Designing a minibinder against Jeotgalibacillus thioredoxin

The binder covers a patch of loops and helices on thioredoxin from Jeotgalibacillus. A tryptophan, a methionine and neighboring aliphatic residues form its hydrophobic part, and a polar, largely acidic stretch lies alongside.

Target sequence: MVQITANQFYDQMKLMDQPVVLKFSADWCSGCRQIAPVAEAVSEEYSDSVKFYEVNVDQEPELAEQFGVMSLPTFIAFKDGEETGREVAPSASEDTLKAFIKNFTK

Starting design, 89 residues: DYYLEKFIRESKSGKEIRFFIDEVNGRPRIVAKVPESVRDYEEIRRLAEEIYYRKLGDEDVYLIVRFYDEDDDDGYYYGTLSISRLKPR

Predicted structure:
């Protein structure tokens, strides 16, 4: 999953033809390590219709602050430059992540 | 993950709270490692501000509050956090 900077995210919001999903994570986050392979698999399945990016909260604290991220991992969906939904610290389940994508990126 | 300084404080409930100054992207920040049972964000911020005004008070810095599972002998849960700014007076 491609890591994104705050500046790159703002540029993506200006050019949106596809929904974007951000995964907020950190290297010290055990839940992030657990979900990483599941999130990667789901992102590949939807790669034709949804852009997936990872935000490292230690490197990009302004994005985490801006979106009020209080738990890791957190997934936030965007469509047409606006947040449509988020999933906070979900279980490492493909079904949970697929439901999130279906609910908030259509 | 280089910590410049470490500070130990005690919550009102008697739990140890560890504060660290480190540097990310060339800028200092304060990291608080807090037992999950400590839920008073205002207290955590007040303790962090005391360190900030004494050590870093010239510029905006991030305060990163990370919570750990005090019952996990092999490590701790770091999934819960708070990110905010500390600002000069």
């Amino acid at each position: 999953m491609v890591q994104i900077t705050a500046n790159q995210f703002y540029d993506q919001m200006k050019l949106m033809d596809q929904p974007v999903v951000l995964k907020f994570s950190a290297d010290w986050c055990s839940g992030c390590r657990q979900i990483a392979p599941v999130a990667e698999a789901v992102s590949e399945e939807y790669s034709d219709s949804v852009k997936f990016y990872e935000v490292n909260v230690d490197q990009e604290p302004e994005l985490a602050e801006q979106f009020g991220v209080m738990s890791l991992p957190t997934f936030i969906a965007f469509k047409d430059g606006e947040e449509t939904g988020r999933e906070v610290a979900p279980s490492a389940s493909e079904d949970t992540l697929k439901a999130f994508i279906k609910n908030f990126t259509k | 993950d280089y910590y410049l300084e470490k500070f130990i404080r005690e919550s009102k409930s008697g739990k140890e709270i560890r504060f660290f100054i480190d540097e990310v992207n060339g800028r200092p920040r304060i990291v608080a490692k807090v037992p999950e049972s400590v839920r008073d964000y205002e207290e955590i911020r007040r303790l962090a501000e005391e360190i900030y005004y004494r050590k870093l008070g010239d510029e905006d810095v991030y305060l990163i509050v990370r919570f750990y599972d005090e019952d996990d002998d092999d490590g701790y849960y770091y999934g819960t956090l708070s990110i905010s700014r500390l600002k000069p007076r």

Every structure, and every gain, loss or tie, is computed rather than measured.

At the start, binder strands 2 to 5 face the target. Binder V24, R29, Y62 and R85 meet the polar stretch, while R66 and L81 lie against target W28. All edits are to the binder, and each trial is compared with the working design, the best so far.

Trial 1. With L81N, predicted binding drops sharply. The leucine, on strand 5, rests against target W28, M70, S71 and L72, with a backbone hydrogen bond to M70. With asparagine, the binder has no reliable placement, probably because a polar amide is costly to bury among these hydrophobic groups. The leucine stays.

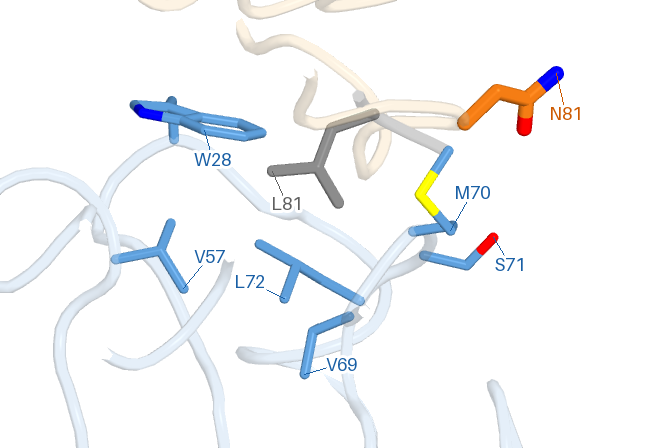
L81N beside target W28, M70 and L72, with the old side chain gray, the new one orange and target residues blue. Throughout, dashed lines are the polar contacts of just the one model drawn; a bond that most other predictions lack is treated as absent in the text.

Trial 2. What T80N does to modelled binding is strengthen it. This loop threonine only grazes target M70 and S71, whereas asparagine hydrogen-bonds to S71. Binder R66 also gains a salt bridge to target D58, and binder Y77 a backbone hydrogen bond to target S30. The amide's longer reach may help seat the loop. The edit is kept.

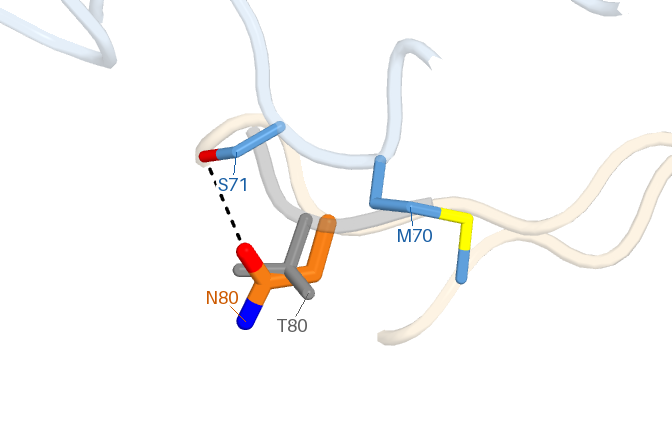
T80N beside target M70 and S71.

Trial 3. For R29N/Y77M, the prediction is little difference. Strand 3 gives up its salt bridge to target D58. Loop residue 77 leaves target W28 and S30 to bond with the G31 backbone and touch Q34. Other hydrogen bonds come and go, so gains may offset losses. Neither edit is kept.

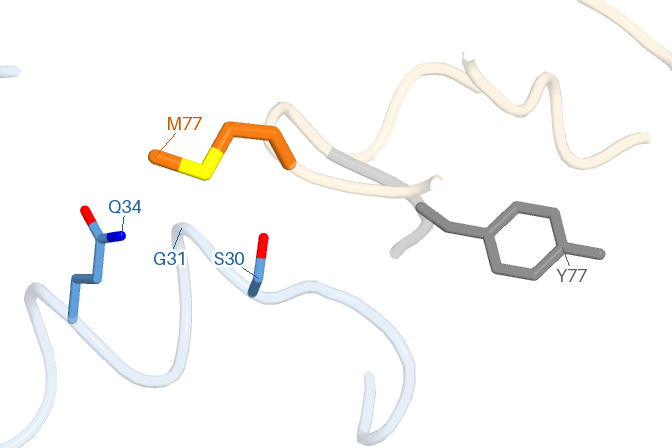
Y77M near target S30, G31 and Q34, with the old binder laid onto the new pose.

Trial 4. Compared with the working design, the binder carrying I64T/Y76D/S82F shows a gain in predicted affinity. On strands 4 and 5, T64 and F82 merely brush target D58 and M70, respectively, and loop residue 76 loses contact with target S30. Elsewhere, binder Y41 settles on target M70, and binder Y78 forms a backbone hydrogen bond with target G31. The benefit may be indirect, and no single edit can be credited. All three carry forward.

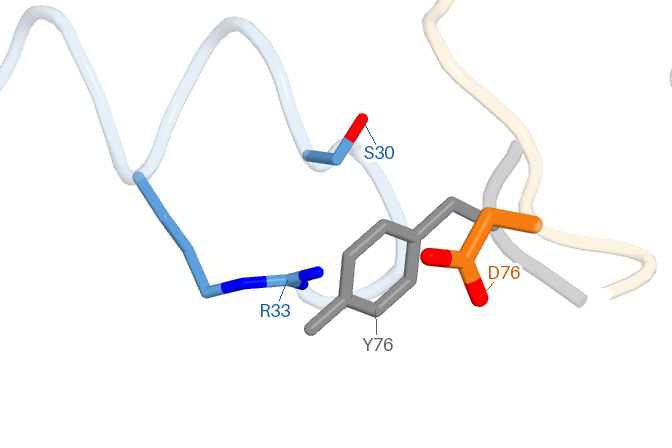
Y76D near target S30 and R33.

Trial 5. R29F/Y62N is expected to leave the binder far less able to bind. Binder R29 pairs with target D58, while Y62, on strand 4, lies across target P61, E62 and E65 and hydrogen-bonds to E65. The variant finds no dependable pose, plausibly because two holds on the acidic stretch go at once. Both edits are dropped.

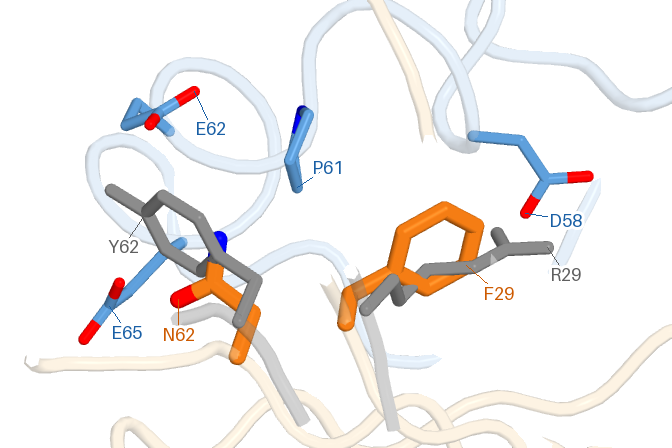
R29F/Y62N with target D58, P61, E62 and E65.

Trial 6. With E16T, computed binding holds about steady. Neither side chain at this strand 2 position makes lasting contact with the target, which likely explains the tie. The glutamate stays.

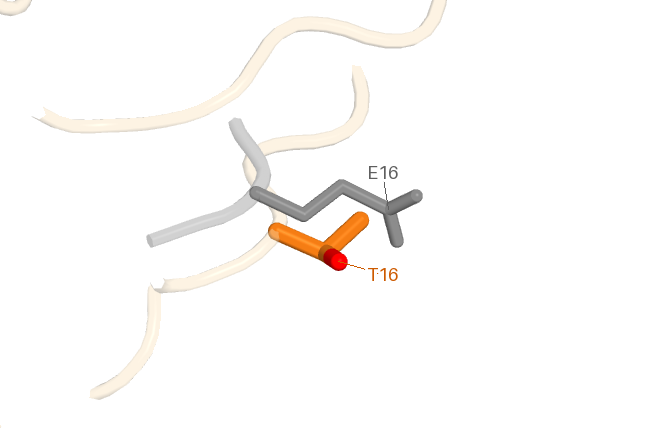
E16T, with no target residue close enough to draw.

Trial 7. The predicted effect of V24Y is to weaken binding. The strand 2 valine touches target Q59. Tyrosine reaches D58 as well, but neighboring binder N25 loses a hydrogen bond to target Q59, suggesting that the ring disturbs a close fit. The valine stays.

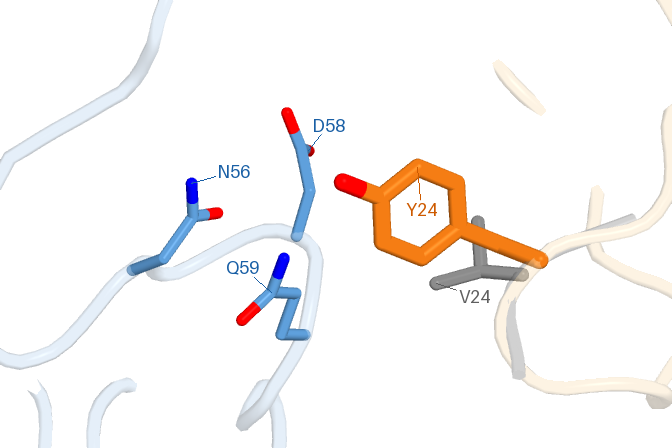
V24Y beside target N56, D58 and Q59.

Trial 8. For V24M/R29E/R66M, the prediction is far worse binding. Binder V24 contacts target Q59, and both arginines form salt bridges with target D58. The variant cannot be placed with confidence. Repulsion between binder E29 and target D58 is one plausible cause, though the edits are not separated. None is kept.

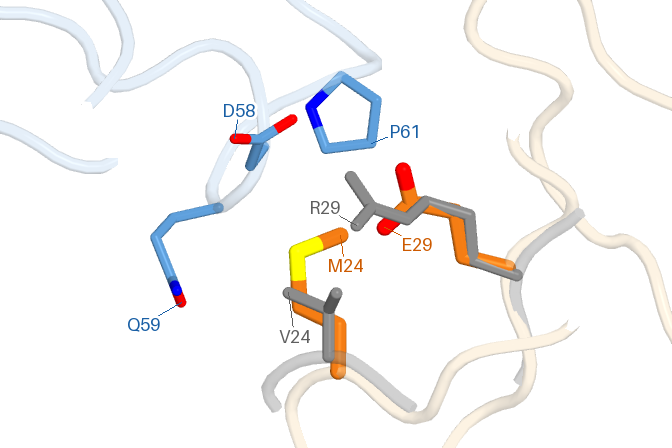
V24M/R29E near target D58, Q59 and P61, with the variant laid onto the earlier pose.

Trial 9. Against the working design, L81M/R85D shows a large loss of predicted affinity. Binder L81 fills the hydrophobic patch, and R85, farther along strand 5, has a backbone hydrogen bond to target E65. No convincing complex remains. Methionine may fit the patch less snugly, aspartate may repel target E65, or both. The pair is discarded.

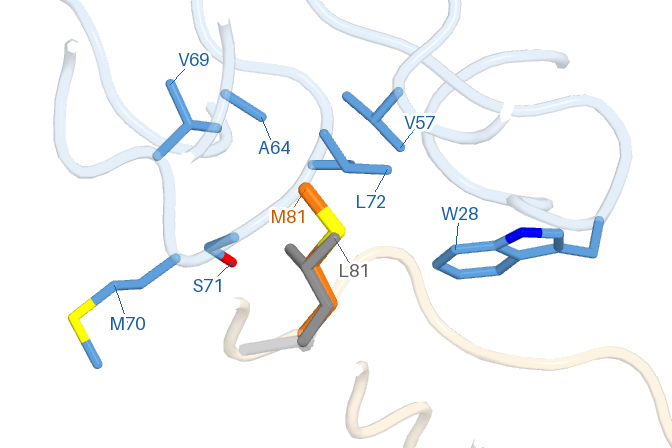
L81M among target W28, V57, M70 and L72.

Trial 10. Y62N/L81F is expected to leave the binder much less able to bind. Binder F81 keeps the leucine's contacts and adds target V69, but N62 only skims target P61 and E62 and lacks the bond to E65. Binder Y41, Y78 and I83 also lose contacts. Losing the tyrosine may be responsible, though crowding by phenylalanine cannot be excluded. Neither edit is kept.

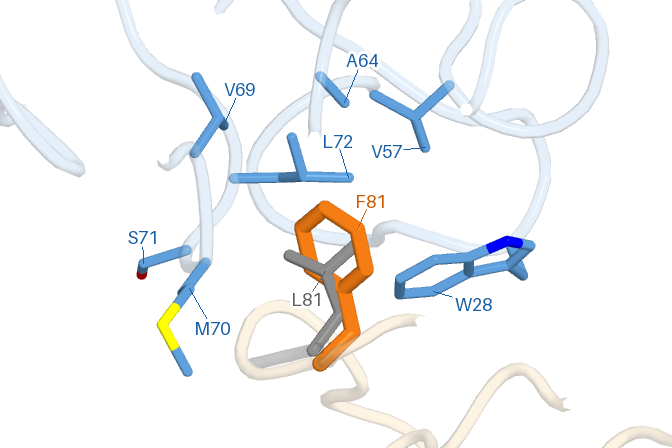
L81F among target W28, V57, V69, M70 and L72.

Trial 11. With N80T, modelled binding drops. This reversal of trial 2 removes the hydrogen bond to target S71, the salt bridge from binder R66 to target D58, and backbone bonds to target S30 and G31. Asparagine again appears to organize contacts beyond its own, and it stays.

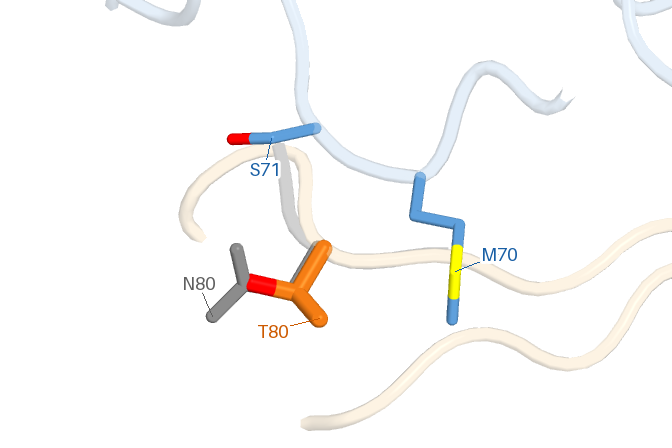
N80T beside target M70 and S71.

Trial 12. What R66M/F82Y does to predicted binding is strengthen it. On strand 4, methionine stays against target W28 but gives up the salt bridge to D58. Residue 82 still only grazes target M70, while binder D76 gains a hydrogen bond to target S30 and binder L81 reaches target V69. A nonpolar side chain may suit the tryptophan better, but either edit could supply the gain. Both carry forward.

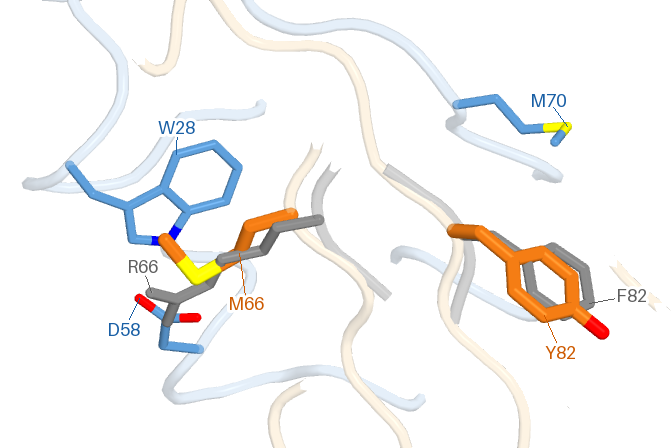
R66M/F82Y with target W28, D58 and M70.

Trial 13. For Y41P/M66E/L81N, the computed verdict is far worse. All three original residues touch the hydrophobic patch, and without them no reliable pose emerges. L81N alone may suffice, as in trial 1, although proline could distort helix 1 and glutamate puts a charge beside target W28. The working design stands.

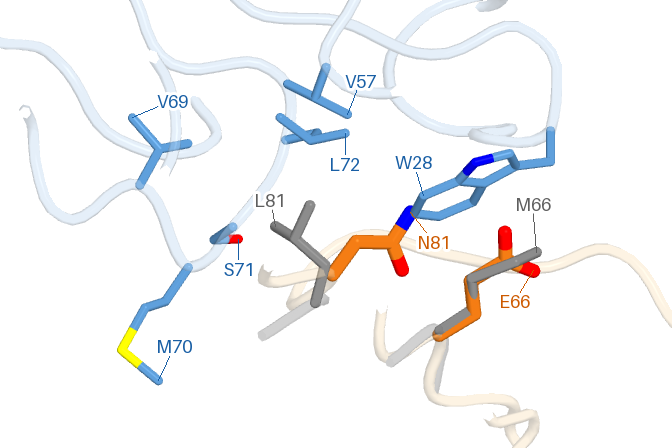
M66E/L81N near target W28, M70 and L72, with the variant laid onto the earlier pose.

Trial 14. Relative to the working design, Y62V/Y78W/G79A shows a steep loss of modelled affinity. Binder Y62 bonds to target E65, while loop residues Y78 and G79 pair with the target backbone at S30, G31 and L72. The variant's placement is uncertain. Valine cannot supply the tyrosine's hydrogen bond, and added bulk may unseat the loop. All three are dropped.

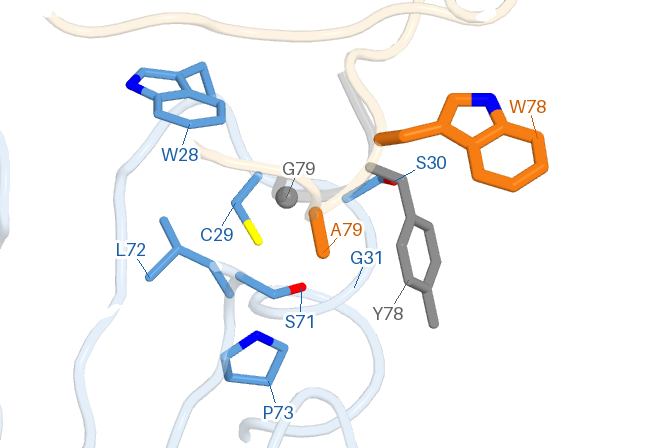
Y78W/G79A near target W28, S30, G31 and L72.

Trial 15. M66F/G79K/Y82R is predicted to leave the binder far less able to bind. Positions 66 and 82 keep similar contacts, but K79 loses the backbone bond to target L72, and binder N25, R29 and Y41 lose contacts too. As in trial 14, the loop may need glycine's small size or flexibility, though neither trial isolates it. The edits are discarded.

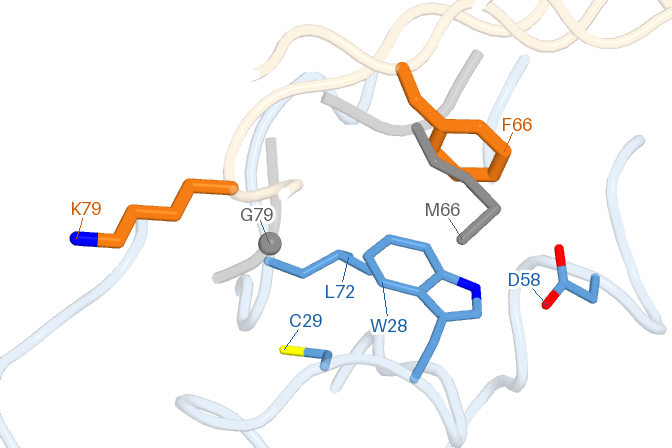
M66F/G79K with target W28, C29, D58 and L72.

Trial 16. With I83E, predicted binding falls steeply. The strand 5 isoleucine rests on target V57 and P61, whereas glutamate makes no lasting contact. Binder N25, Y41 and D76 also lose interactions. A carboxylate is probably ill suited to this nonpolar spot. The isoleucine stays.

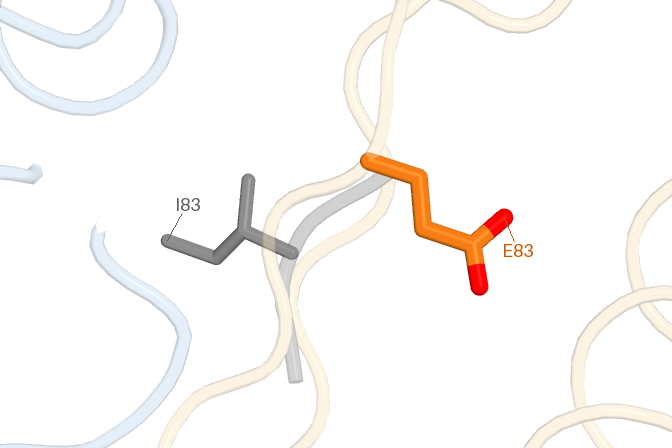
I83E, with the old binder laid onto the new pose and no target residue close enough to draw.

The best design is that of trial 12, carrying I64T/R66M/Y76D/T80N/S82Y relative to the start. It is predicted to bind far better than the starting design, and its interface is modelled with confidence.

Final sequence: DYYLEKFIRESKSGKEIRFFIDEVNGRPRIVAKVPESVRDYEEIRRLAEEIYYRKLGDEDVYLTVMFYDEDDDDGDYYGNLYISRLKPR

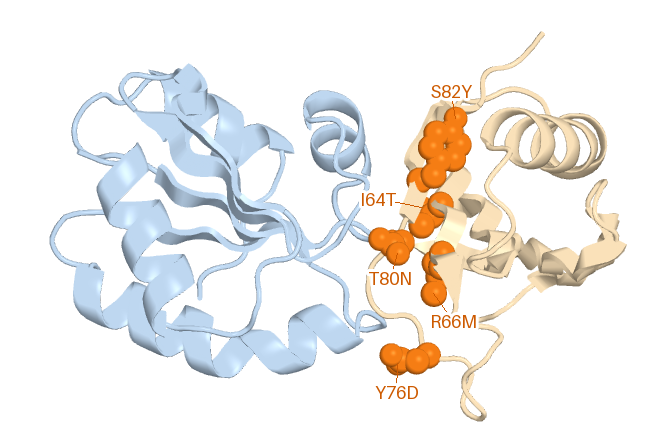
The final complex, with the target pale blue, the binder pale orange and side chains that differ from the start as orange spheres.

Against this target, the predictions favor a nonpolar core on binder strand 5: leucine at 81 against target W28, V57 and V69 through L72, and isoleucine at 83 against target V57 and P61. In the preceding loop, which pairs with the target backbone, they favor asparagine at 80 to bond with target S71, and probably glycine at 79.

Along the polar stretch, they favor compact valine over tyrosine at binder position 24. On the weaker evidence of combined edits, they also favor tyrosine at 62 against target P61, E62 and E65, and methionine at 66 against target W28. Binder R29 complements target D58, although trial 3 suggests that its salt bridge can be spared. The predictions argue most directly against polar or charged side chains at binder positions 81 and 83, and more tentatively against bulk at 79, small residues at 62, and acidic residues facing target D58 or E65.